User: What is the target, and where does the binder sit on it?

Model: It is a RelE/ParE family toxin from a Brevundimonas type II toxin-antitoxin system. The site is a mostly helical surface rich in charged residues, plus a short stretch of strand.

User: The binder is an antibody Fv, numbered sequentially along each chain.

Target: MRQVRWSKEARDAQRDWLDHLEGIDPRLTDRALAENEALSLRAGAGPFRFRPSRWRGLREASLVRWRKIIVFQVLGDEVLIISFYDARQDLTGVQPVPESN

Starting design: VH: EVQLVQSGAEVKKPGASVKVSCKASGYSFTASSIHWVRQAPGQGLEWIGGIDPKNGETKYRRKFQGRVTMTADTSTSTVYMELSSLRSEDTAVYYCTRERQNQGSFRFGYWGQGTLVTVSS VL: DVQVTQSPSSLSASVGDRVTITCRSSQSVTSFYGGYSLSWYLHKPGKAPQLLIYGAEHRKSGVPDRFSGSGSGTDFTLTISSLQPEDFATYYCLQLSGLVGTFGQGTKVEIK

Predicted structure:
């Protein structure tokens, strides 16, 4: 099982989203956190079971209930979550920046 | 709305025990840990310990080890803190507080109203 | 055990002053995820503590923007850019990880 970590960009995006949910209903935040943690654990346990993303060398997973997508790369014994975005977000010209290693 | 409602003030003699309750509502009780923090007169905030209500795991500040017990009752969404062998130095306001975290950024966003415990001869 | 040291212990300031409080941890508070488990609280007598800043730099919703946090590693700062009458209180930093918390000693901000 690989350790999972989040880039600053992905972490900041998730934080903004969770703060928004907390303002609506803390129970939504609790559910979102639980589903996000479960997805992160699955990515660490079997990253190659997830589909390739539209960006070469990266994989992606969906939080379908929330219309959120994580984009991640495998770096040795780690999984790095690079991006966290809304499934309807316009990604024209967007280039996630993988880490070298 | 997240609420943490604590039991009322207590007056105890040295050597006795006190058990303070903290009833949680407005969130999924097992989704986060509950911590206890106190403030003695003229002193700063002091962390006592925390409990994860999902599995009952506890951690206590070393100075309270052996004197404090925290328990959780999921059927009533209530956490208890029991402090035994009370001394006058244990006179303080005791707060329960809900831990929130994401990705290792832990904080105490919601607090109970506080419970004054007075230990006097 | 983690040690957390605040300075100053107290300060006197006037309304409109810039106030800076520092917090130093004996161990790095950087999480594996790149976030910090360092938060700042305001505490007034007779009231529960109030969260101001979490993750070293993130203002809790509803906290006025005159409050800001910064720092990394073991050294952190809370800044109040223009002190207001309601800001006279005691401020605490907290290092919290692994179900274990450590508060700084507190900084009392008093009116000059």
């Amino acid at each position: 099982m690989r350790q999972v970590r989040w880039s600053k960009e992905a972490r900041d995006a998730q934080r903004d989203w969770l703060d928004h949910l907390e303002g609506i209903d803390p129970r939504l935040t609790d559910r979102a956190l639980a589903e996000n943690e479960a997805l992160s654990l699955r990515a660490g346990a079997g990253p190659f079971r997830f589909r390739p993303s539209r960006w070469r060398g990266l994989r992606e997973a969906s939080l379908v209930r929330w219309r959120k997508i994580i984009v991640f790369q495998v770096l040795g014994d780690e999984v790095l979550i690079i991006s966290f975005y809304d499934a309807r977000q316009d990604l024209t010209g967007v280039q996630p920046v993988p880490e070298s290693n | 709305e997240v609420q943490l409602v604590q039991s009322g003030a207590e007056v105890k003699k040295p050597g006795a025990s006190v058990k303070v309750s903290c009833k949680a509502s407005g969130y999924s009780f097992t989704a986060s840990s509950i911590h206890w923090v106190r403030q003695a007169p003229g002193q700063g905030l002091e962390w006592i310990g925390g409990i994860d209500p999902k599995n009952g795991e506890t951690k206590y500040r070393r100075k309270f080890q052996g004197r404090v017990t925290m328990t959780a009752d999921t059927s009533t969404s209530t956490v208890y803190m029991e402090l035994s062998s009370l001394r006058s130095e244990d006179t303080a306001v005791y707060y329960c507080t809900r831990e929130r975290q994401n990705q290792g950024s832990f904080r105490f966003g919601y607090w109970g109203q506080g419970t004054l415990v007075t230990v006097s001869s | 055990d983690v040690q957390v040291t605040q300075s100053p212990s107290s300060l006197s300031a006037s309304v409109g002053d810039r106030v800076t409080i520092t917090c130093r941890s004996s161990q790095s508070v950087t999480s594996f995820y790149g976030g910090y488990s360092l938060s700042w609280y305001l505490h007034k007598p007779g009231k529960a503590p109030q969260l101001l800043i979490y993750g070293a730099e993130h203002r809790k919703s509803g906290v006025p923007d005159r409050f800001s946090g910064s720092g990394s590693g073991t050294d952190f700062t809370l800044t109040i850019s223009s002190l207001q009458p309601e800001d006279f209180a005691t401020y605490y930093c907290l290092q919290l990880s692994g179900l274990v918390g450590t508060f700084g000693q507190g900084t009392k901000v008093e009116i000059k």

How are variants compared?

Model: All structures and binding outcomes here are computed, not measured. Each variant is made from the best design so far, the incumbent, and compared with it. Binder residues carry a VH or VL label.

User: VH Tyr110 lies against the target's Glu22 and hydrogen-bonds to it. What's the verdict on VH Y110N?

Model: Unfavourable, with weaker predicted binding, so the starting design stays. No reliable binding position emerges, leaving the new contacts unknown. Asparagine may be too small to replace the ring's packing.

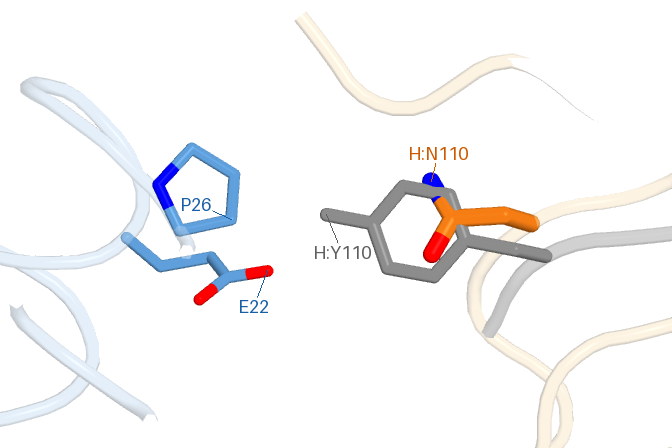
VH Y110N, with the old side chain in gray, the new one in orange, and target Glu22 and Pro26 in blue. In every panel, a dashed line is a polar contact in that particular model; the discussion ignores those that don't recur across predictions.

User: VH Arg100 forms salt bridges with target Glu22 and Asp30 and touches Thr29 and Leu33. VL Tyr33 rests on target Arg5 and Trp6, with a backbone hydrogen bond to Arg11. After VH R100Y/VL Y33N, is binding more or less avid?

Model: Far less avid, the prediction suggests, and neither edit is kept. The complex cannot be modelled with confidence. Losing the positive charge between two acidic residues is a plausible cause, but this pair cannot apportion blame.

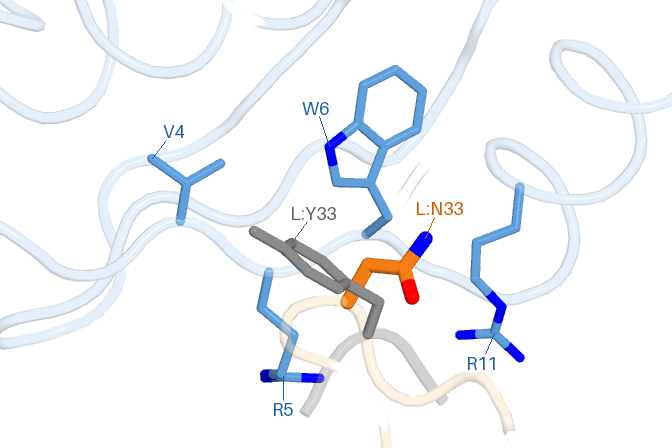
VL Y33N beside target Val4, Arg5, Trp6 and Arg11.

User: VL His58 packs against target Arg15 and hydrogen-bonds to it. Does VH R100F/VL H58I, which also replaces that bridging arginine, impair binding?

Model: Yes, predicted binding is severely impaired, and the incumbent stands. The binder's placement is uncertain. Neither new side chain can form salt bridges or hydrogen bonds, so either edit could be costly on this charged surface.

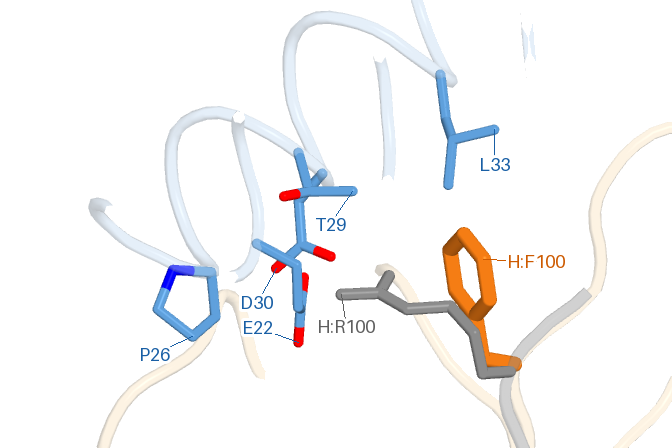
VH R100F, overlaid on the incumbent's pose, with target Glu22, Thr29, Asp30 and Leu33.

User: VH Arg98 has its own salt bridge to target Asp30. State how VH R98H alters the interaction.

Model: The predicted interaction is enhanced, and this variant becomes the incumbent. VH His98 makes no consistent target contact, and VL Phe32 loses its contact with target Val4. These changes don't explain the gain.

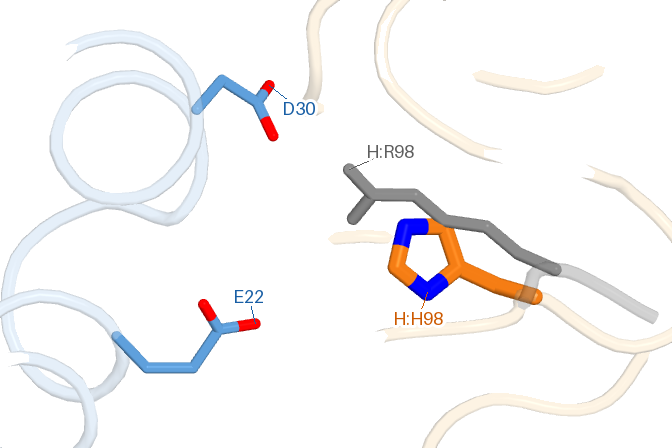
VH R98H with target Glu22 and Asp30.

User: VH Tyr27 only grazes target Pro26, Arg27 and Asp30. What's the verdict on VH Y27F?

Model: Unfavourable: binding is expected to weaken, so tyrosine stays. Phenylalanine still brushes target Arg27 and Asp30, but VH Ala31 no longer rests on that aspartate. The hydroxyl may help position the CDR-H1 loop.

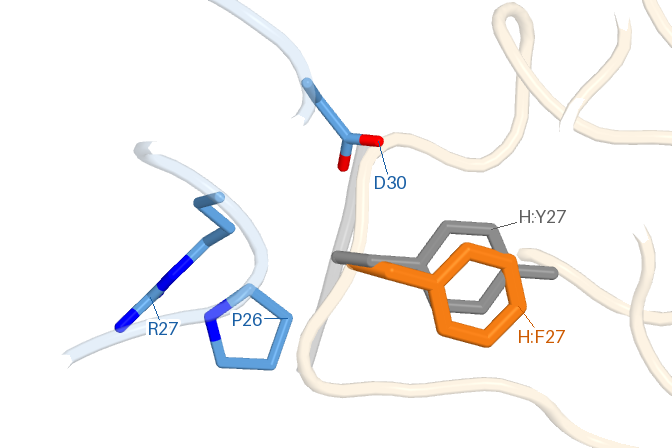
VH Y27F near target Pro26, Arg27 and Asp30.

User: In CDR-L1, VL Phe32 contacts target Gln3, and VL Gly34 just reaches target Arg11. After VL F32Y/G34Y, does the Fv bind more or less avidly?

Model: Much less avidly, by the prediction, so both edits are dropped. There is no dependable arrangement to inspect. A ring in place of glycine could crowd or distort the loop, though that edit isn't isolated.

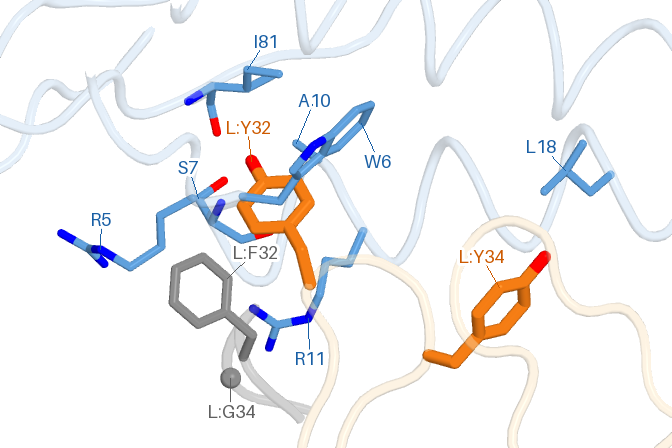
VL F32Y/G34Y, overlaid on the incumbent's pose, with target Arg5, Trp6, Ser7 and Arg11.

User: Does VL F32I/H58Y, which changes the residues touching target Gln3 and Arg15 respectively, impair binding?

Model: No; predicted binding is left about intact, and the incumbent remains. VL Ile32 has no lasting target contact, while VL Tyr58 keeps the hydrogen bond and packing with target Arg15. Tyrosine seems able to stand in for histidine, although opposing effects of the edits could cancel.

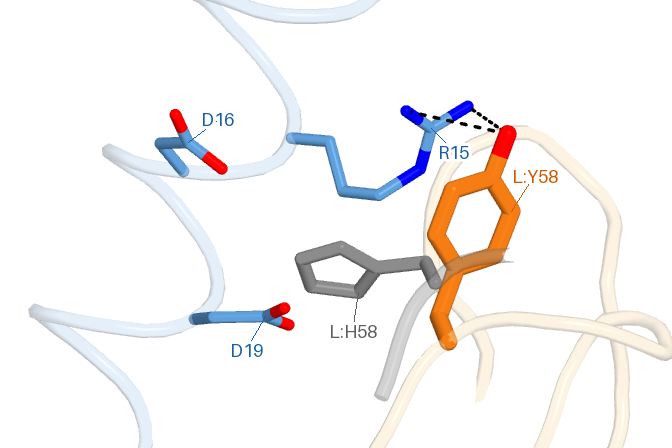
VL H58Y with target Arg15, Asp16 and Asp19.

User: In CDR-H1, VH Ser28 sits against target Asp30 and makes a backbone hydrogen bond with it. State how VH S28T alters the interaction.

Model: The modelled interaction is enhanced, making this the incumbent. Threonine keeps those contacts and adds a side-chain hydrogen bond to target Asp30. Its branched side chain probably holds the hydroxyl toward the carboxylate better than serine does.

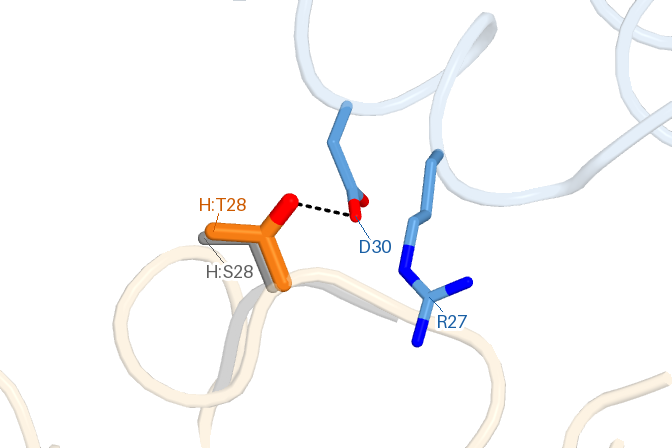
VH S28T beside target Arg27 and Asp30.

User: In the incumbent, VH Gln103 of CDR-H3 lies against target Trp6 and Arg11, and VL Gly35 skims that arginine. What's the verdict on VH Q103F/VL G35E?

Model: Favourable: predicted binding improves, and both edits join the incumbent. VH Phe103 covers target Trp6, Arg11 and Gln14. VL Glu35 packs against target Arg11 and forms a salt bridge with it, though the like-charged Asp12 is close. VL Tyr33 also gains packing with target Trp6 and Arg11. Aromatic packing and charge pairing may both help, but neither edit can take the credit alone.

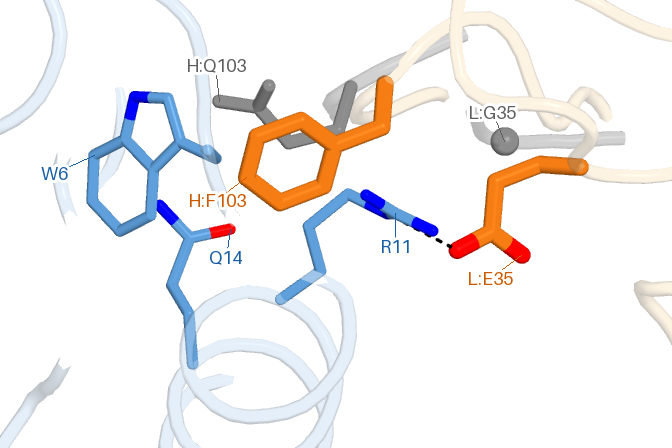
VH Q103F/VL G35E with target Trp6, Arg11 and Gln14.

User: VH Ser32 makes glancing contact with target Asp30, and VH Asn102 now hydrogen-bonds to target Gln14. After VH S32K/N102M, is binding more or less avid?

Model: Far less avid in the model, so neither is adopted. VH Lys32 forms a salt bridge with target Asp30, and VH Met102 leans on target Arg15 and Leu18. VL Glu35 is also no longer near target Asp12. However, the hydrogen bond to target Gln14 goes, as does VH Ala31's packing against target Asp30. Those losses may outweigh the gains, with each edit's share unknown.

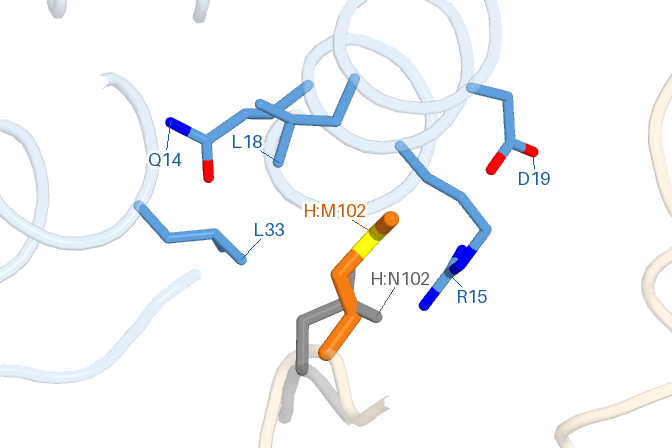
VH N102M among target Gln14, Arg15 and Leu18.

User: VH Arg100 still bridges target Glu22 and Asp30 and touches Thr29. Does VH R100Y alone impair binding?

Model: Yes, computed binding is greatly impaired, and arginine stays. No trustworthy binding geometry results. This edit is enough by itself for a large loss, probably because a neutral ring cannot pair with the target's carboxylates.

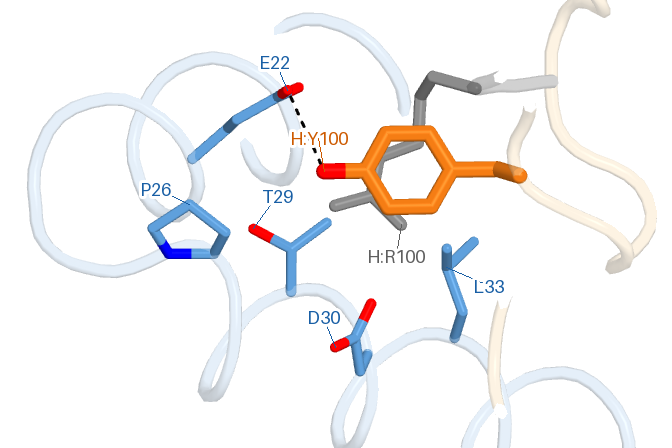
VH R100Y with target Glu22, Thr29 and Asp30.

User: VH Thr28 holds target Asp30 through packing and both backbone and side-chain hydrogen bonds. State how VH T28A alters the interaction.

Model: The predicted interaction is sharply diminished, so threonine is retained. Alanine preserves the backbone bond and packing but has no hydroxyl to offer, and VH Arg100 loses contact with target Thr29. The hydroxyl's bond likely steadies this whole patch.

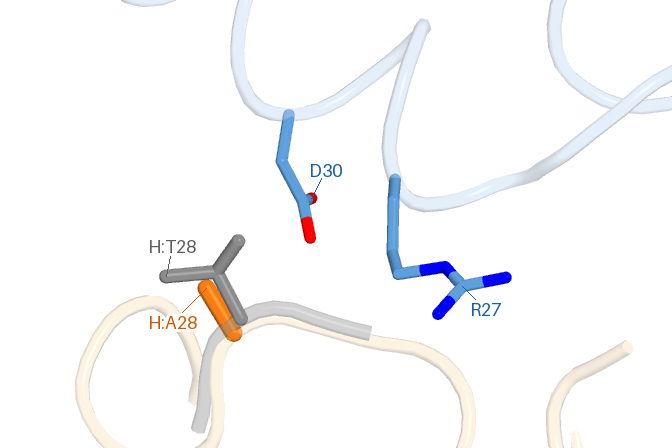
VH T28A beside target Arg27 and Asp30.

User: VL Tyr33 now spans target Arg5, Trp6 and Arg11, with a backbone hydrogen bond to Arg11. What's the verdict on VL Y33E?

Model: Neutral. Predicted binding is about unchanged, and the incumbent holds. Glutamate keeps the backbone bond and packing with target Arg11 but gives up Arg5 and Trp6. The ring may be dispensable, or a negative charge near the arginines may offset its loss.

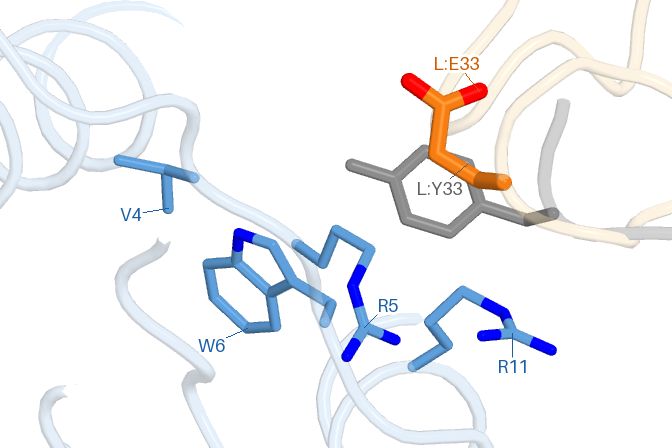
VL Y33E with target Arg5, Trp6 and Arg11.

User: VL Ser61, in CDR-L2, has no persistent contact with the target. After VL S61R, does the Fv bind more or less avidly?

Model: Apparently neither; modelled binding looks much the same, so serine stays. The arginine reaches target Gly23 but forms no salt bridge, and such a peripheral touch probably adds little.

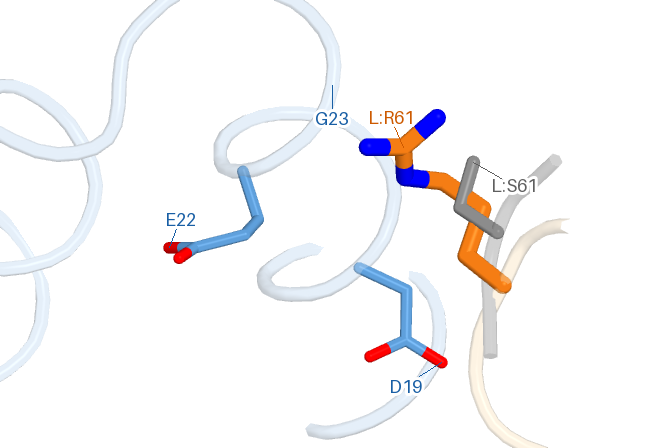
VL S61R near target Asp19, Glu22 and Gly23.

User: VH Thr28 hydrogen-bonds to target Asp30, while VH Arg100 pairs with target Glu22 and Asp30. Does VH T28D/R100F impair binding?

Model: Yes, binding is predicted to suffer badly, and the pair is discarded. The model cannot place the binder with any certainty. Adding a negative charge while removing a positive one probably suits this acidic patch poorly.

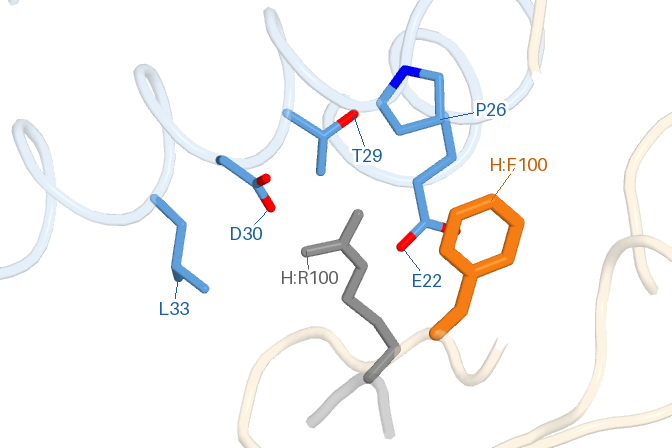
VH R100F with target Glu22, Pro26, Thr29 and Asp30.

User: State how VH T28D alone, replacing the threonine bonded to target Asp30, alters the interaction.

Model: The computed interaction is greatly diminished, leaving the incumbent in place. The backbone bond and packing survive, but the side-chain bond disappears. VH Ala31 also loses contact with target Asp30, and VH Arg100 with target Thr29. A charged aspartate cannot donate threonine's hydrogen bond and probably repels the target's carboxylate.

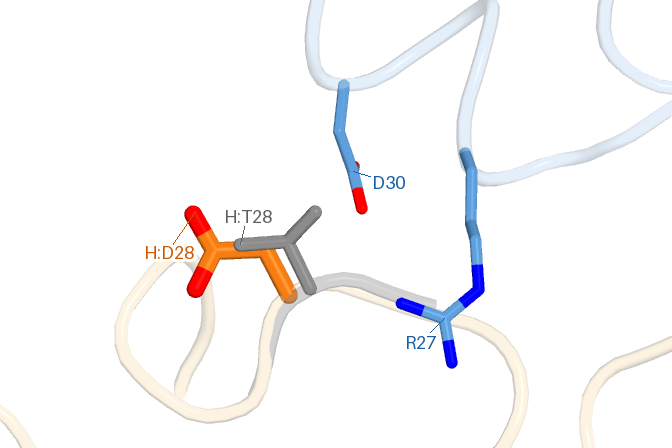
VH T28D beside target Arg27 and Asp30.

User: VH Tyr110 still packs against target Glu22 and hydrogen-bonds to it. What's the verdict on VH Y110W?

Model: Neutral, with predicted binding essentially unchanged, so tyrosine remains. Tryptophan loses the hydrogen bond but lies against both target Glu22 and Pro26. Given the loss with asparagine, a large aromatic surface seems to matter more here than that bond.

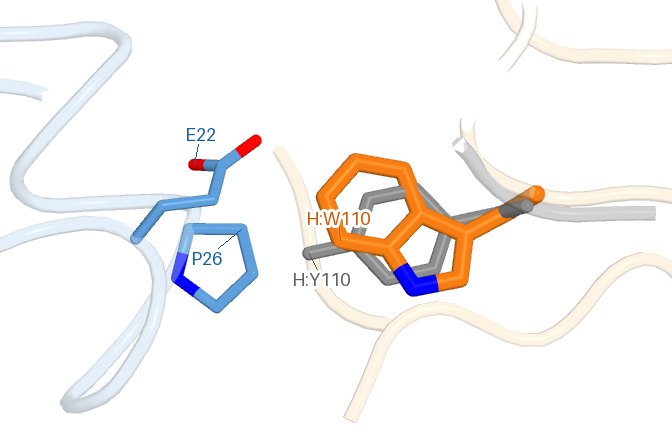
VH Y110W with target Glu22 and Pro26.

User: Which design is best overall?

Model: The one carrying VH S28T/R98H/Q103F and VL G35E. Its predicted binding is far better than the starting design's, and its interface is modelled with confidence.

Final design: VH: EVQLVQSGAEVKKPGASVKVSCKASGYTFTASSIHWVRQAPGQGLEWIGGIDPKNGETKYRRKFQGRVTMTADTSTSTVYMELSSLRSEDTAVYYCTHERQNFGSFRFGYWGQGTLVTVSS VL: DVQVTQSPSSLSASVGDRVTITCRSSQSVTSFYGEYSLSWYLHKPGKAPQLLIYGAEHRKSGVPDRFSGSGSGTDFTLTISSLQPEDFATYYCLQLSGLVGTFGQGTKVEIK

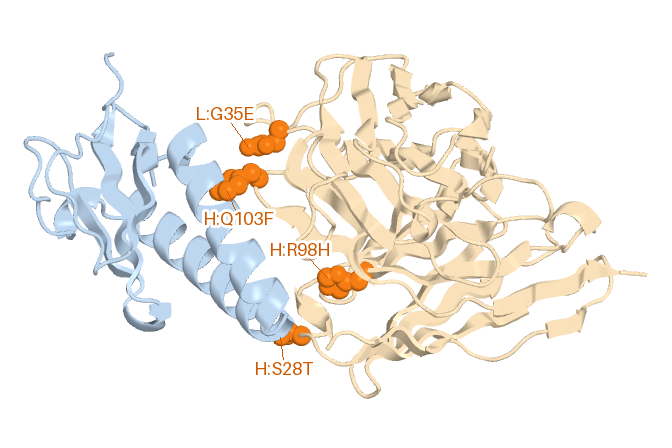
The whole final complex, with the target pale blue, the binder pale orange, and side chains that differ from the start as orange spheres.

User: What does this target want from a binder?

Model: At the target's acidic Glu22 and Asp30, the predictions favour arginine at VH 100 to bridge them, threonine at VH 28 to hydrogen-bond to the aspartate, and a large aromatic at VH 110 against the glutamate. They also prefer tyrosine to phenylalanine at VH 27 and histidine to arginine at VH 98, so an extra salt bridge does not guarantee a gain.

Around target Trp6, Arg11 and Gln14, they favour the aromatic VH Phe103 together with the acidic VL Glu35. The best design also keeps hydrogen bonds from VH Asn102, VL His58 and the unvaried VL Tyr54 to target Gln14, Arg15 and Asp19 respectively. VL 33 and VL 61 show some tolerance for change.

The predictions argue against an aromatic at VH 100, alanine or aspartate at VH 28, and asparagine at VH 110. They also disfavour VL F32Y/G34Y and VH S32K/N102M, each judged only as a pair.